The target is the epsilon subunit of bacterial F0F1 ATP synthase: MSHAKAANLHLTFSTPAGSVFDDRVEAVFCKALDGHMALYKGHAPLLSVLSKGLLRLMLPGKDEPVIYETHEGILSVRPHKVKIFSTHAVLFDEDTVTDPHPSTYVW

The starting design is a nanobody of 121 residues: QVQLVESGGGLVQAGGSLRLSCAASGYTDSIDFMGWFRQAPGKEREGVAAMRLSDGITLYADSVKGRFTISRDKGKNTVYLQMDSLKPEDTATYYCAADYDDPGGETLFQWGQGTQVTVSS

Predicted structure:
Amino acid sequence: MSHAKAANLHLTFSTPAGSVFDDRVEAVFCKALDGHMALYKGHAPLLSVLSKGLLRLMLPGKDEPVIYETHEGILSVRPHKVKIFSTHAVLFDEDTVTDPHPSTYVW
Amino acid sequence: QVQLVESGGGLVQAGGSLRLSCAASGYTDSIDFMGWFRQAPGKEREGVAAMRLSDGITLYADSVKGRFTISRDKGKNTVYLQMDSLKPEDTATYYCAADYDDPGGETLFQWGQGTQVTVSS
């Protein structure tokens, strides 16, 4: 990570209650209408339905993702900005998952 | 603040058509996309169609693709939902939605009051 921070992707994530996240990310992993998506800087323009599920954010300088459980919403993608709206967001703690098989599809 | 006003709902026979309108007013310069959600009694609100206003990219739920068309007026922040080949399962309250940035730079999501669509068999 030797290049300027301006090369990172910006995510805004909102609910009806207000802003949940508004900062730079290295990647966003989510479930969209057509399946699971990995979103990095430079992704082509896209508008999709965000499916109910887990939203994983890879933050600059962090090894572990920040994870939210979301309801259905809207996903708007541009090369340097992702906007997400969901009707519900709760910070998800993977340490409390009862399934002993971890998600091997974590992006 | 952005205000959204839906219109065009009503009662129609199965196989019929309706056109919904959603007009945005107020602080509209920062609206990024507008779209439609619907909610039937006892069900969660679900996405129907959306359009990103800057480039015209559109999105449809699978259940309405080929039957519903989202469009807009150029130069205005008004979107339409043309609903053709309506089915009784399309009966719901239809809500317009838009995202915008307030003067403080926070991205917000606004809903309209809803308009009722009832499709009789």

Residues are numbered sequentially along each chain, not by an antibody scheme. Nothing here is measured: all structures and binding effects are computational predictions.

The nanobody sits mainly against the target's strands. In CDR1, Asp32 forms salt bridges with target Arg78 and Lys83, while Phe33, like framework Phe37, rests on target Ile74. CDR2 reaches target Ser76 to Arg78 and Leu47 to Val49. In CDR3, Asp99 pairs with target Lys83, and Phe109 joins framework Trp111 against target Phe85.

Each step makes substitutions in the binder's parent sequence, the best design up to that point.

## Positions 33 and 52

Phe33 lies against target Ile74, and Arg52 hydrogen-bonds to target Ser76 and the Val77 backbone, close to Arg78. Is the variant with Phe33 to Asp and Arg52 to Gln predicted to be the better binder?

Yes, and it becomes the parent sequence. Asp33 bonds to target Ser76 and forms a salt bridge with Arg78. Gln52 keeps the old hydrogen bonds and adds the target's Leu46 backbone. Together they probably turn repulsion near Arg78 into attraction.

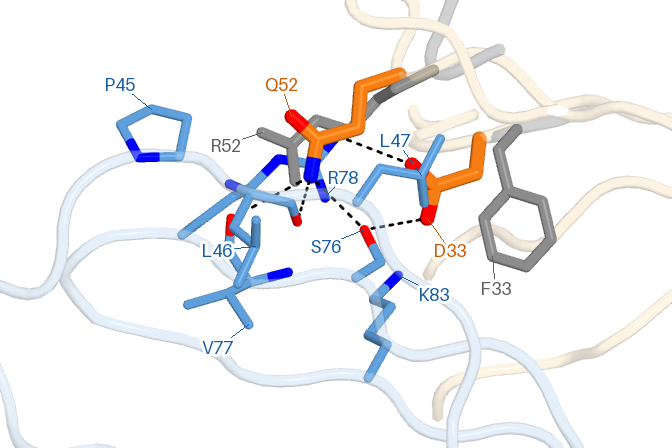
Arg52 to Gln and Phe33 to Asp near target Ser76 and Arg78, with old side chains gray, new ones orange and target residues blue. Each close-up shows one of several predicted models, with close polar atoms joined by dashes; the text goes by what most predictions agree on, which may be fewer bonds.

## Positions 32 and 57

Asp32 engages target Arg78 and Lys83, and Ile57 touches target Pro45. Should Asp32 to Trp with Ile57 to Trp bind worse than the parent sequence?

Yes, the prediction is far worse, with no reliable placement on the target. Lost charge pairing and the bulk of the rings are both plausible causes.

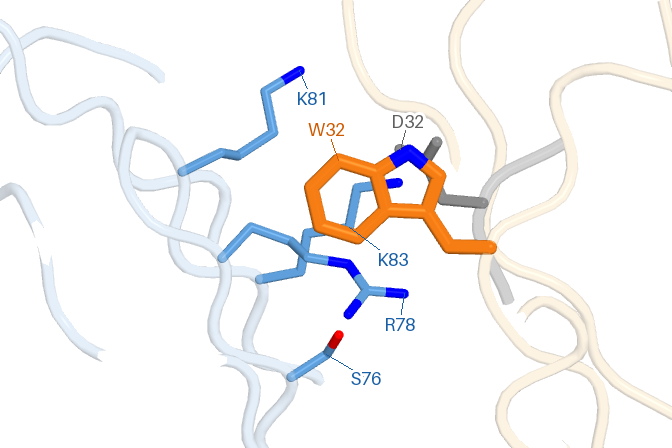
Asp32 to Trp beside target Arg78, Lys81 and Lys83.

## Positions 52, 55, 106 and 107

Gln52 bonds to target Leu46, Ser76 and Val77, Asp55 meets Pro45, Glu106 grazes Asp22, and Thr107 contacts Thr12 and Lys83. Is binding expected to suffer with Gln52 to Phe, Asp55 to Glu, Glu106 to Arg and Thr107 to Arg?

Yes, it is predicted to be worse, and the binding position is uncertain. Phenylalanine cannot reproduce glutamine's side-chain hydrogen bonds, and Arg107 may be repelled by target Lys83.

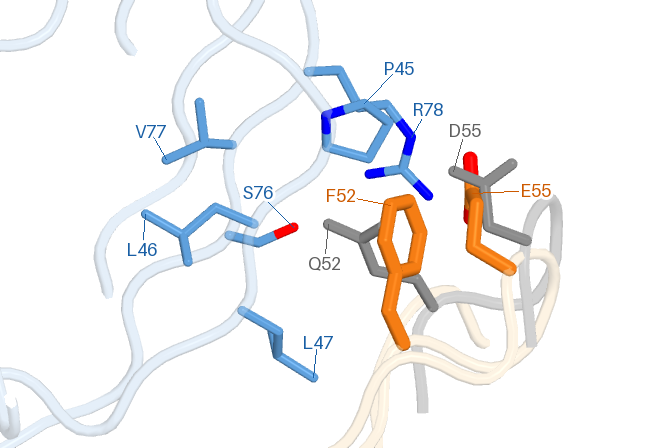
Gln52 to Phe and Asp55 to Glu near target Pro45, Leu46 and Ser76.

## Positions 33 and 107

Asp33 holds target Ser76 and Arg78, while Thr107 sits against target Thr12 and Lys83. Does Asp33 to Phe with Thr107 to Trp raise, lower or preserve predicted binding?

It lowers it, and no dependable complex emerges. Restoring phenylalanine gives up aspartate's polar bonds, but the starting design docks with Phe33, so crowding by Trp107 may contribute.

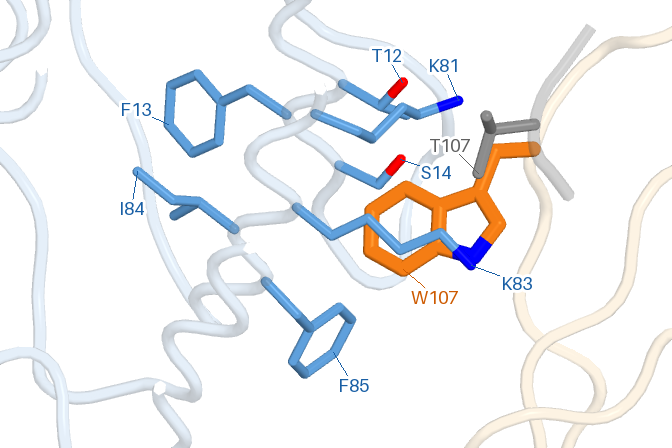
Thr107 to Trp near target Thr12, Lys83 and Phe85.

## Positions 33, 52, 107 and 108

Asp33 and Gln52 share target Ser76, Thr107 meets target Thr12 and Lys83, and Leu108 has no regular partner. Do Asp33 to Tyr, Gln52 to Phe, Thr107 to Trp and Leu108 to Lys make a better predicted binder?

No, a worse one, with no trustworthy orientation. Large rings probably fit poorly into the polar network around target Ser76, though no single substitution can be blamed.

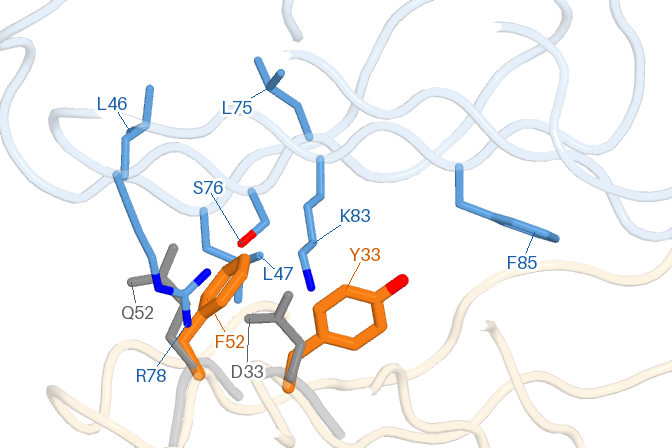
Gln52 to Phe and Asp33 to Tyr, laid onto the earlier design's pose, near target Ser76 and Arg78.

## Positions 55 and 109

Asp55 rests on target Pro45, and Phe109 on target Phe85. Should Asp55 to Asn with Phe109 to Leu weaken binding?

No, predicted binding is far better, and this becomes the parent sequence. Both new residues only brush their partners. Target Phe85 gains binder Asp99 and Thr107 as neighbours and loses Trp111. The smaller leucine may let CDR3 settle differently, but the contacts do not explain so large a gain.

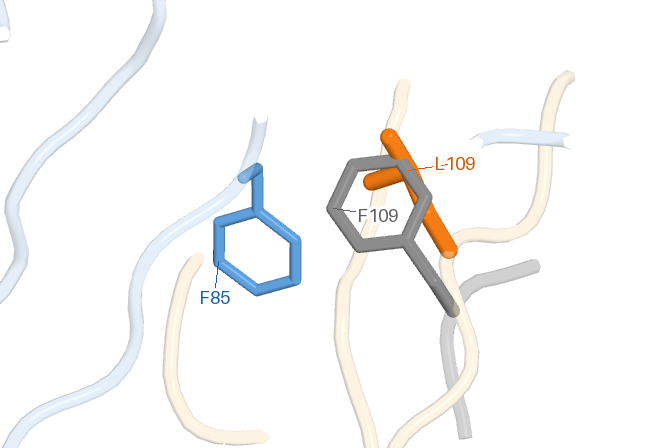
Phe109 to Leu beside target Phe85.

## Positions 51 and 54

Met51 skims target Leu47, and Ser54 hydrogen-bonds to target Arg78. Is the variant with Met51 to Val and Ser54 to Tyr expected to bind worse?

Yes, worse. Val51 still just reaches Leu47, while Tyr54 leans on Arg78 without the hydrogen bond. That arginine trades its salt bridge with binder Asp33 for one with Asp32, suggesting that the ring disturbs the network.

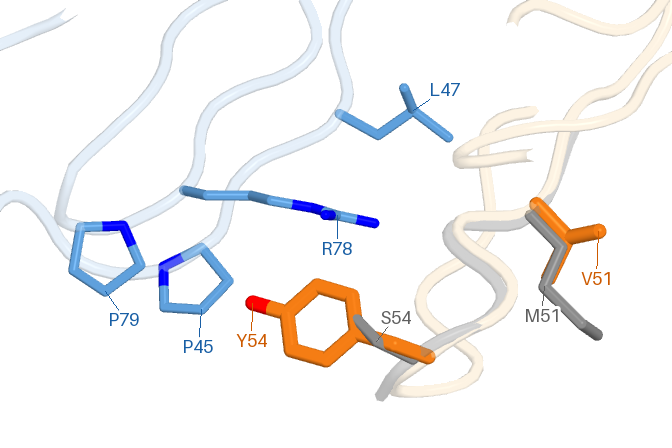
Ser54 to Tyr and Met51 to Val near target Arg78 and Leu47.

## Positions 59 and 99

Leu59 covers target Leu47, Ser48 and Val49, while Asp99 pairs with target Lys83 and touches Phe85. What do Leu59 to Met and Asp99 to Glu do to predicted binding?

They lower it. Met59 keeps leucine's contacts and adds target Ile74, but Glu99 lies against Lys83 without a salt bridge. The longer acid may be misaligned, or flexible methionine may fit less snugly.

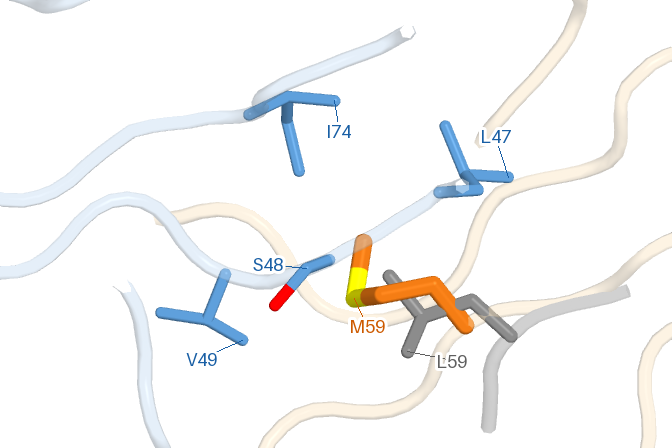
Leu59 to Met against target Leu47, Ser48, Val49 and Ile74.

## Positions 54, 59, 100 and 105

Ser54 bonds to target Arg78, Leu59 spans Leu47 to Val49, and Tyr100 and Gly105 graze Lys83 and Asp22, respectively. Are Ser54 to Leu, Leu59 to Ile, Tyr100 to Thr and Gly105 to Gln predicted to improve the binder?

No, it is predicted to be far worse. Leu54 and Thr100 lose touch with the target, Ile59 misses Val49, and Gln105 stays marginal. Weaker polar and hydrophobic anchoring by CDR2 is a likely cause.

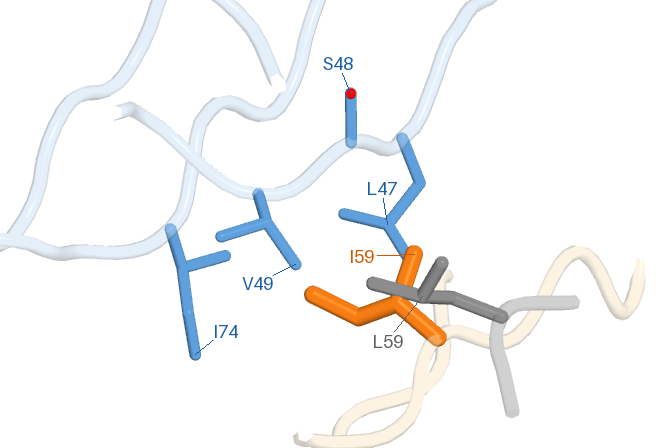
Leu59 to Ile near target Leu47, Ser48 and Val49.

## Positions 32 and 101

Asp32 and Asp101 now both form salt bridges with target Lys81 and Lys83. Should Asp32 to Leu with Asp101 to Tyr bind worse than the parent sequence?

Yes, the prediction is far worse, with no convincing binding position. Neutral side chains presumably leave this positive patch short of partners.

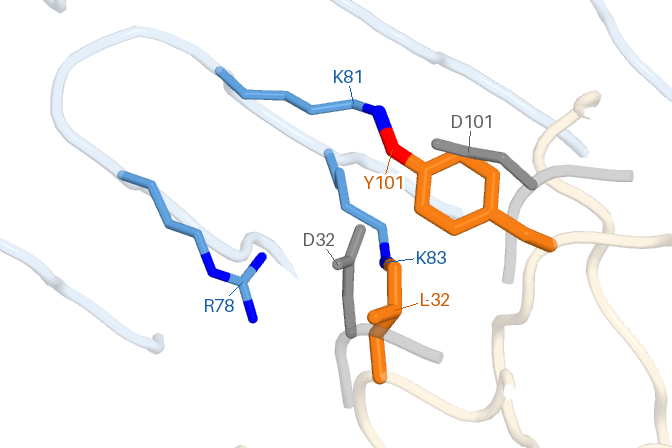
Asp32 to Leu and Asp101 to Tyr near target Arg78, Lys81 and Lys83.

## Positions 33, 50, 105 and 109

Asp33 binds target Ser76 and Arg78, while Ala50, Gly105 and Leu109 lightly touch target Leu47, Asp22 and Phe85, respectively. Is binding expected to fall with Asp33 to Glu, Ala50 to Ile, Gly105 to Arg and Leu109 to Pro?

Yes, it is predicted to be worse, and the binder shifts. Glu33 keeps Ser76 but swaps Arg78 for Lys83. Ile50 meets Leu47 and Ile74, Arg105 finds no partner, and Pro109 brushes target Ser14. The rearrangement apparently costs more than the added packing returns.

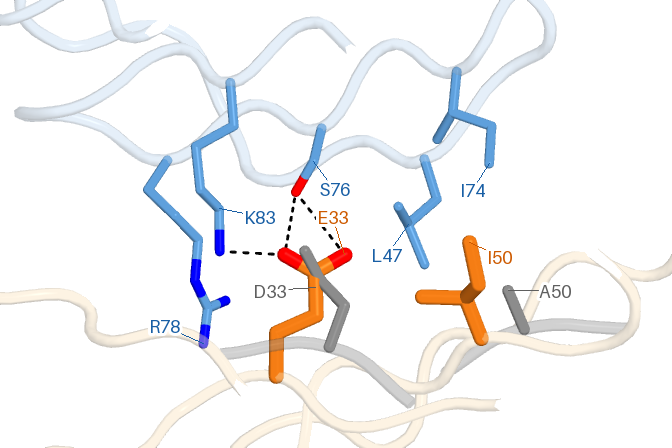
Asp33 to Glu and Ala50 to Ile near target Leu47, Ile74, Ser76 and Lys83.

## Positions 50, 57, 100 and 108

Ala50 just reaches target Leu47, Ile57 meets Pro45, Tyr100 skims Lys83, and Leu108 lacks a lasting contact. Do Ala50 to Val, Ile57 to Met, Tyr100 to Gly and Leu108 to Pro raise, lower or preserve predicted binding?

They raise it, giving a new parent sequence. Val50 presses on target Leu47, Met57 covers Leu46 and Leu47, Gly100 makes a backbone hydrogen bond to Lys81, and Pro108 grazes Ser19. Framework Glu44 also bonds to target Thr87. These gains seem to outweigh the loss of the salt bridges from binder Asp99 and Asp101 to Lys83.

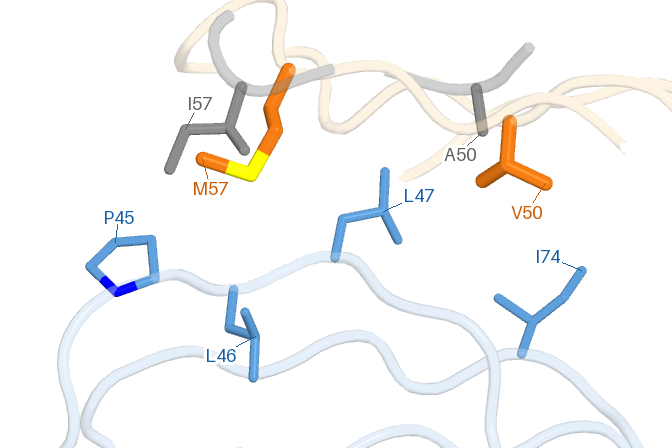
Ile57 to Met and Ala50 to Val near target Leu46 and Leu47.

## Positions 52 and 58

Gln52 bonds to target Leu46, Ser76 and Val77 beside Arg78, and Thr58 brushes target Leu47. Is Gln52 to Arg with Thr58 to Arg predicted to bind better?

No, far worse, and its placement is unreliable. Positive charge near target Arg78 is a likely liability. The starting design accommodates Arg52, however, so Arg58 or the changed surroundings probably matter too.

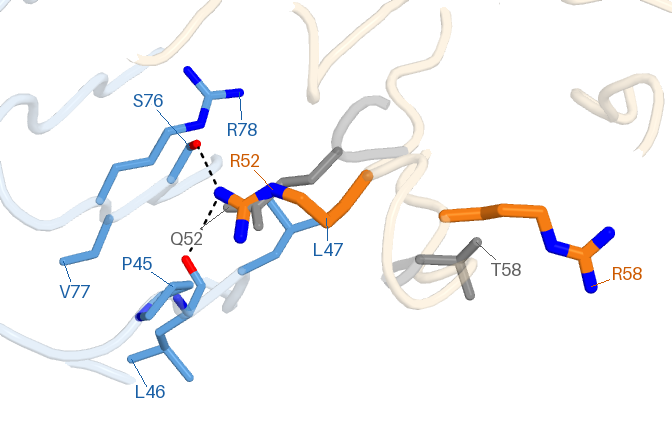
Gln52 to Arg and Thr58 to Arg near target Leu47 and Arg78.

## Positions 33, 59, 101 and 108

Asp33 now links target Ser76, Arg78 and Lys83, Leu59 covers Leu47 to Val49, and Asp101 and Pro108 skim Lys81 and Ser19, respectively. Should Asp33 to Ala, Leu59 to Gln, Asp101 to Gly and Pro108 to Gly weaken binding?

Yes, predicted binding is far worse, with no well-defined complex. A charged anchor and a hydrophobic one go together, and the glycines may loosen CDR3.

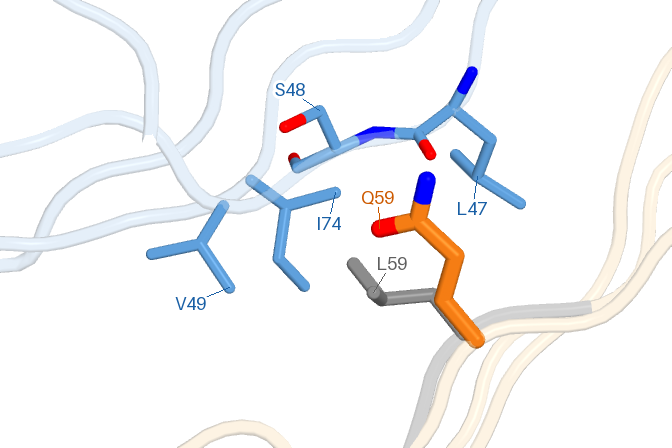
Leu59 to Gln, laid onto the earlier design's pose, near target Leu47, Ser48 and Val49.

## Positions 54 and 108

Ser54 now only grazes target Arg78, as Pro108 does target Ser19. Is the variant with Ser54 to Thr and Pro108 to Leu expected to bind worse?

No, about equally, so the parent sequence stays. Thr54 hydrogen-bonds to Arg78, and Leu108 makes no steady contact. Either small hydroxyl residue seems acceptable at 54, and proline seems dispensable at 108.

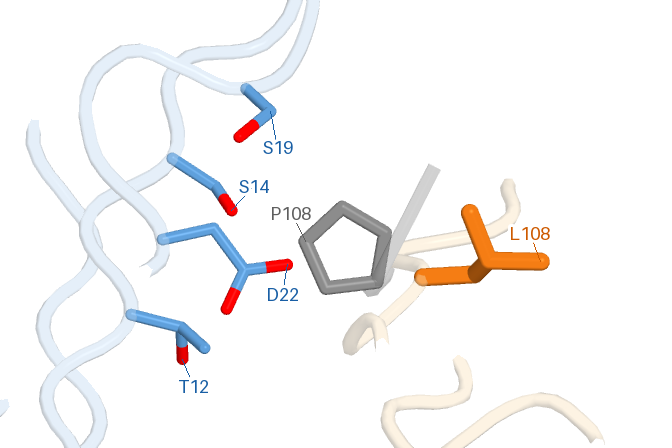
Pro108 to Leu near target Ser14 and Ser19.

## Positions 104 and 106

Gly104 brushes target His10, and Glu106 has no regular partner. How do Gly104 to Ser and Glu106 to Ser affect predicted binding?

They preserve it, and neither is kept. The serines do not engage the target, which suggests this stretch is peripheral.

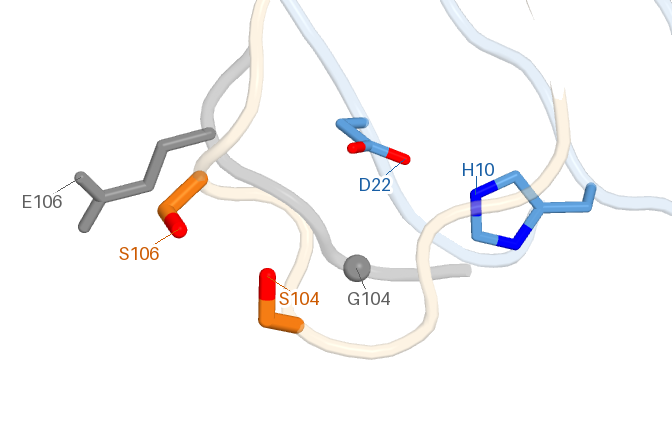
Glu106 to Ser and Gly104 to Ser near target His10 and Asp22.

## Positions 30 and 106

Neither Ser30 nor Glu106 consistently touches the target. Is Ser30 to Asn with Glu106 to Ser predicted to be the better binder?

No, it is predicted to be comparable, and the parent sequence stands. Asn30 stays clear and Ser106 grazes target Asp22. Binder Asp99 regains its salt bridge with target Lys83, without evident benefit.

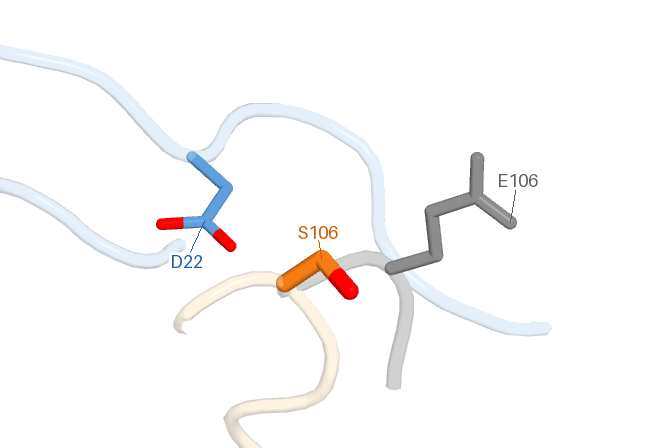
Glu106 to Ser near target Asp22.

## Positions 99 and 109

Asp99 rests against target Lys83, and Leu109 against target Phe85. Should Asp99 to Gly with Leu109 to Tyr bind worse than the parent sequence?

Yes, the prediction is worse. Gly99 loses contact, while Tyr109 still meets Phe85. Removing an acid beside Lys83 may hurt, as may returning a ring to 109.

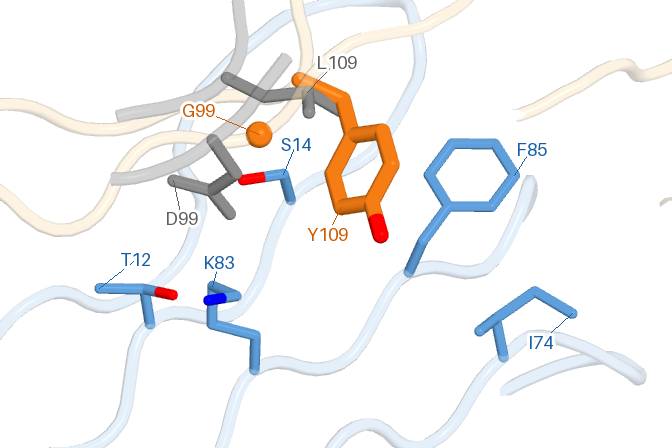
Leu109 to Tyr and Asp99 to Gly near target Lys83 and Phe85.

## What this target wants

The best design carries Asp33, Val50, Gln52, Asn55, Met57, Gly100, Pro108 and Leu109. It is predicted to bind far better than the start, through a confidently modelled interface.

Its sequence is: QVQLVESGGGLVQAGGSLRLSCAASGYTDSIDDMGWFRQAPGKEREGVAVMQLSNGMTLYADSVKGRFTISRDKGKNTVYLQMDSLKPEDTATYYCAADGDDPGGETPLQWGQGTQVTVSS

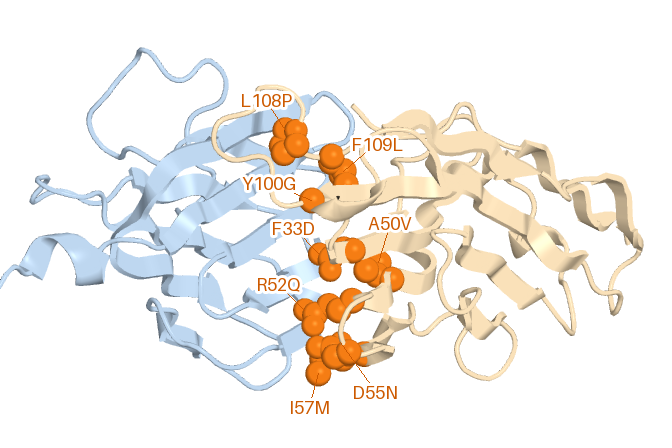
The final complex, with the target pale blue, the binder pale orange and side chains that differ from the start as orange spheres.

Because the substitutions come in groups, each position's role is an inference. The predictions favor aspartates at binder positions 32, 33 and 99, facing the positive patch of target Arg78 and Lys83. Beside them, neutral Gln52 bonds to target Ser76 and the nearby backbone, and serine or threonine suits 54.

They also favor moderately sized hydrophobic side chains: Val50, Met57 and Leu59 over target Leu46 to Val49, and Leu109 with framework Phe37 and Trp111 around target Phe85. Binder positions 30, 104, 106 and 108 tolerate the modest changes tried.

The predictions argue against removing or lengthening those aspartates, adding positive charge near the target's basic patch, and placing large rings at binder positions 32, 33, 52, 54 or 107.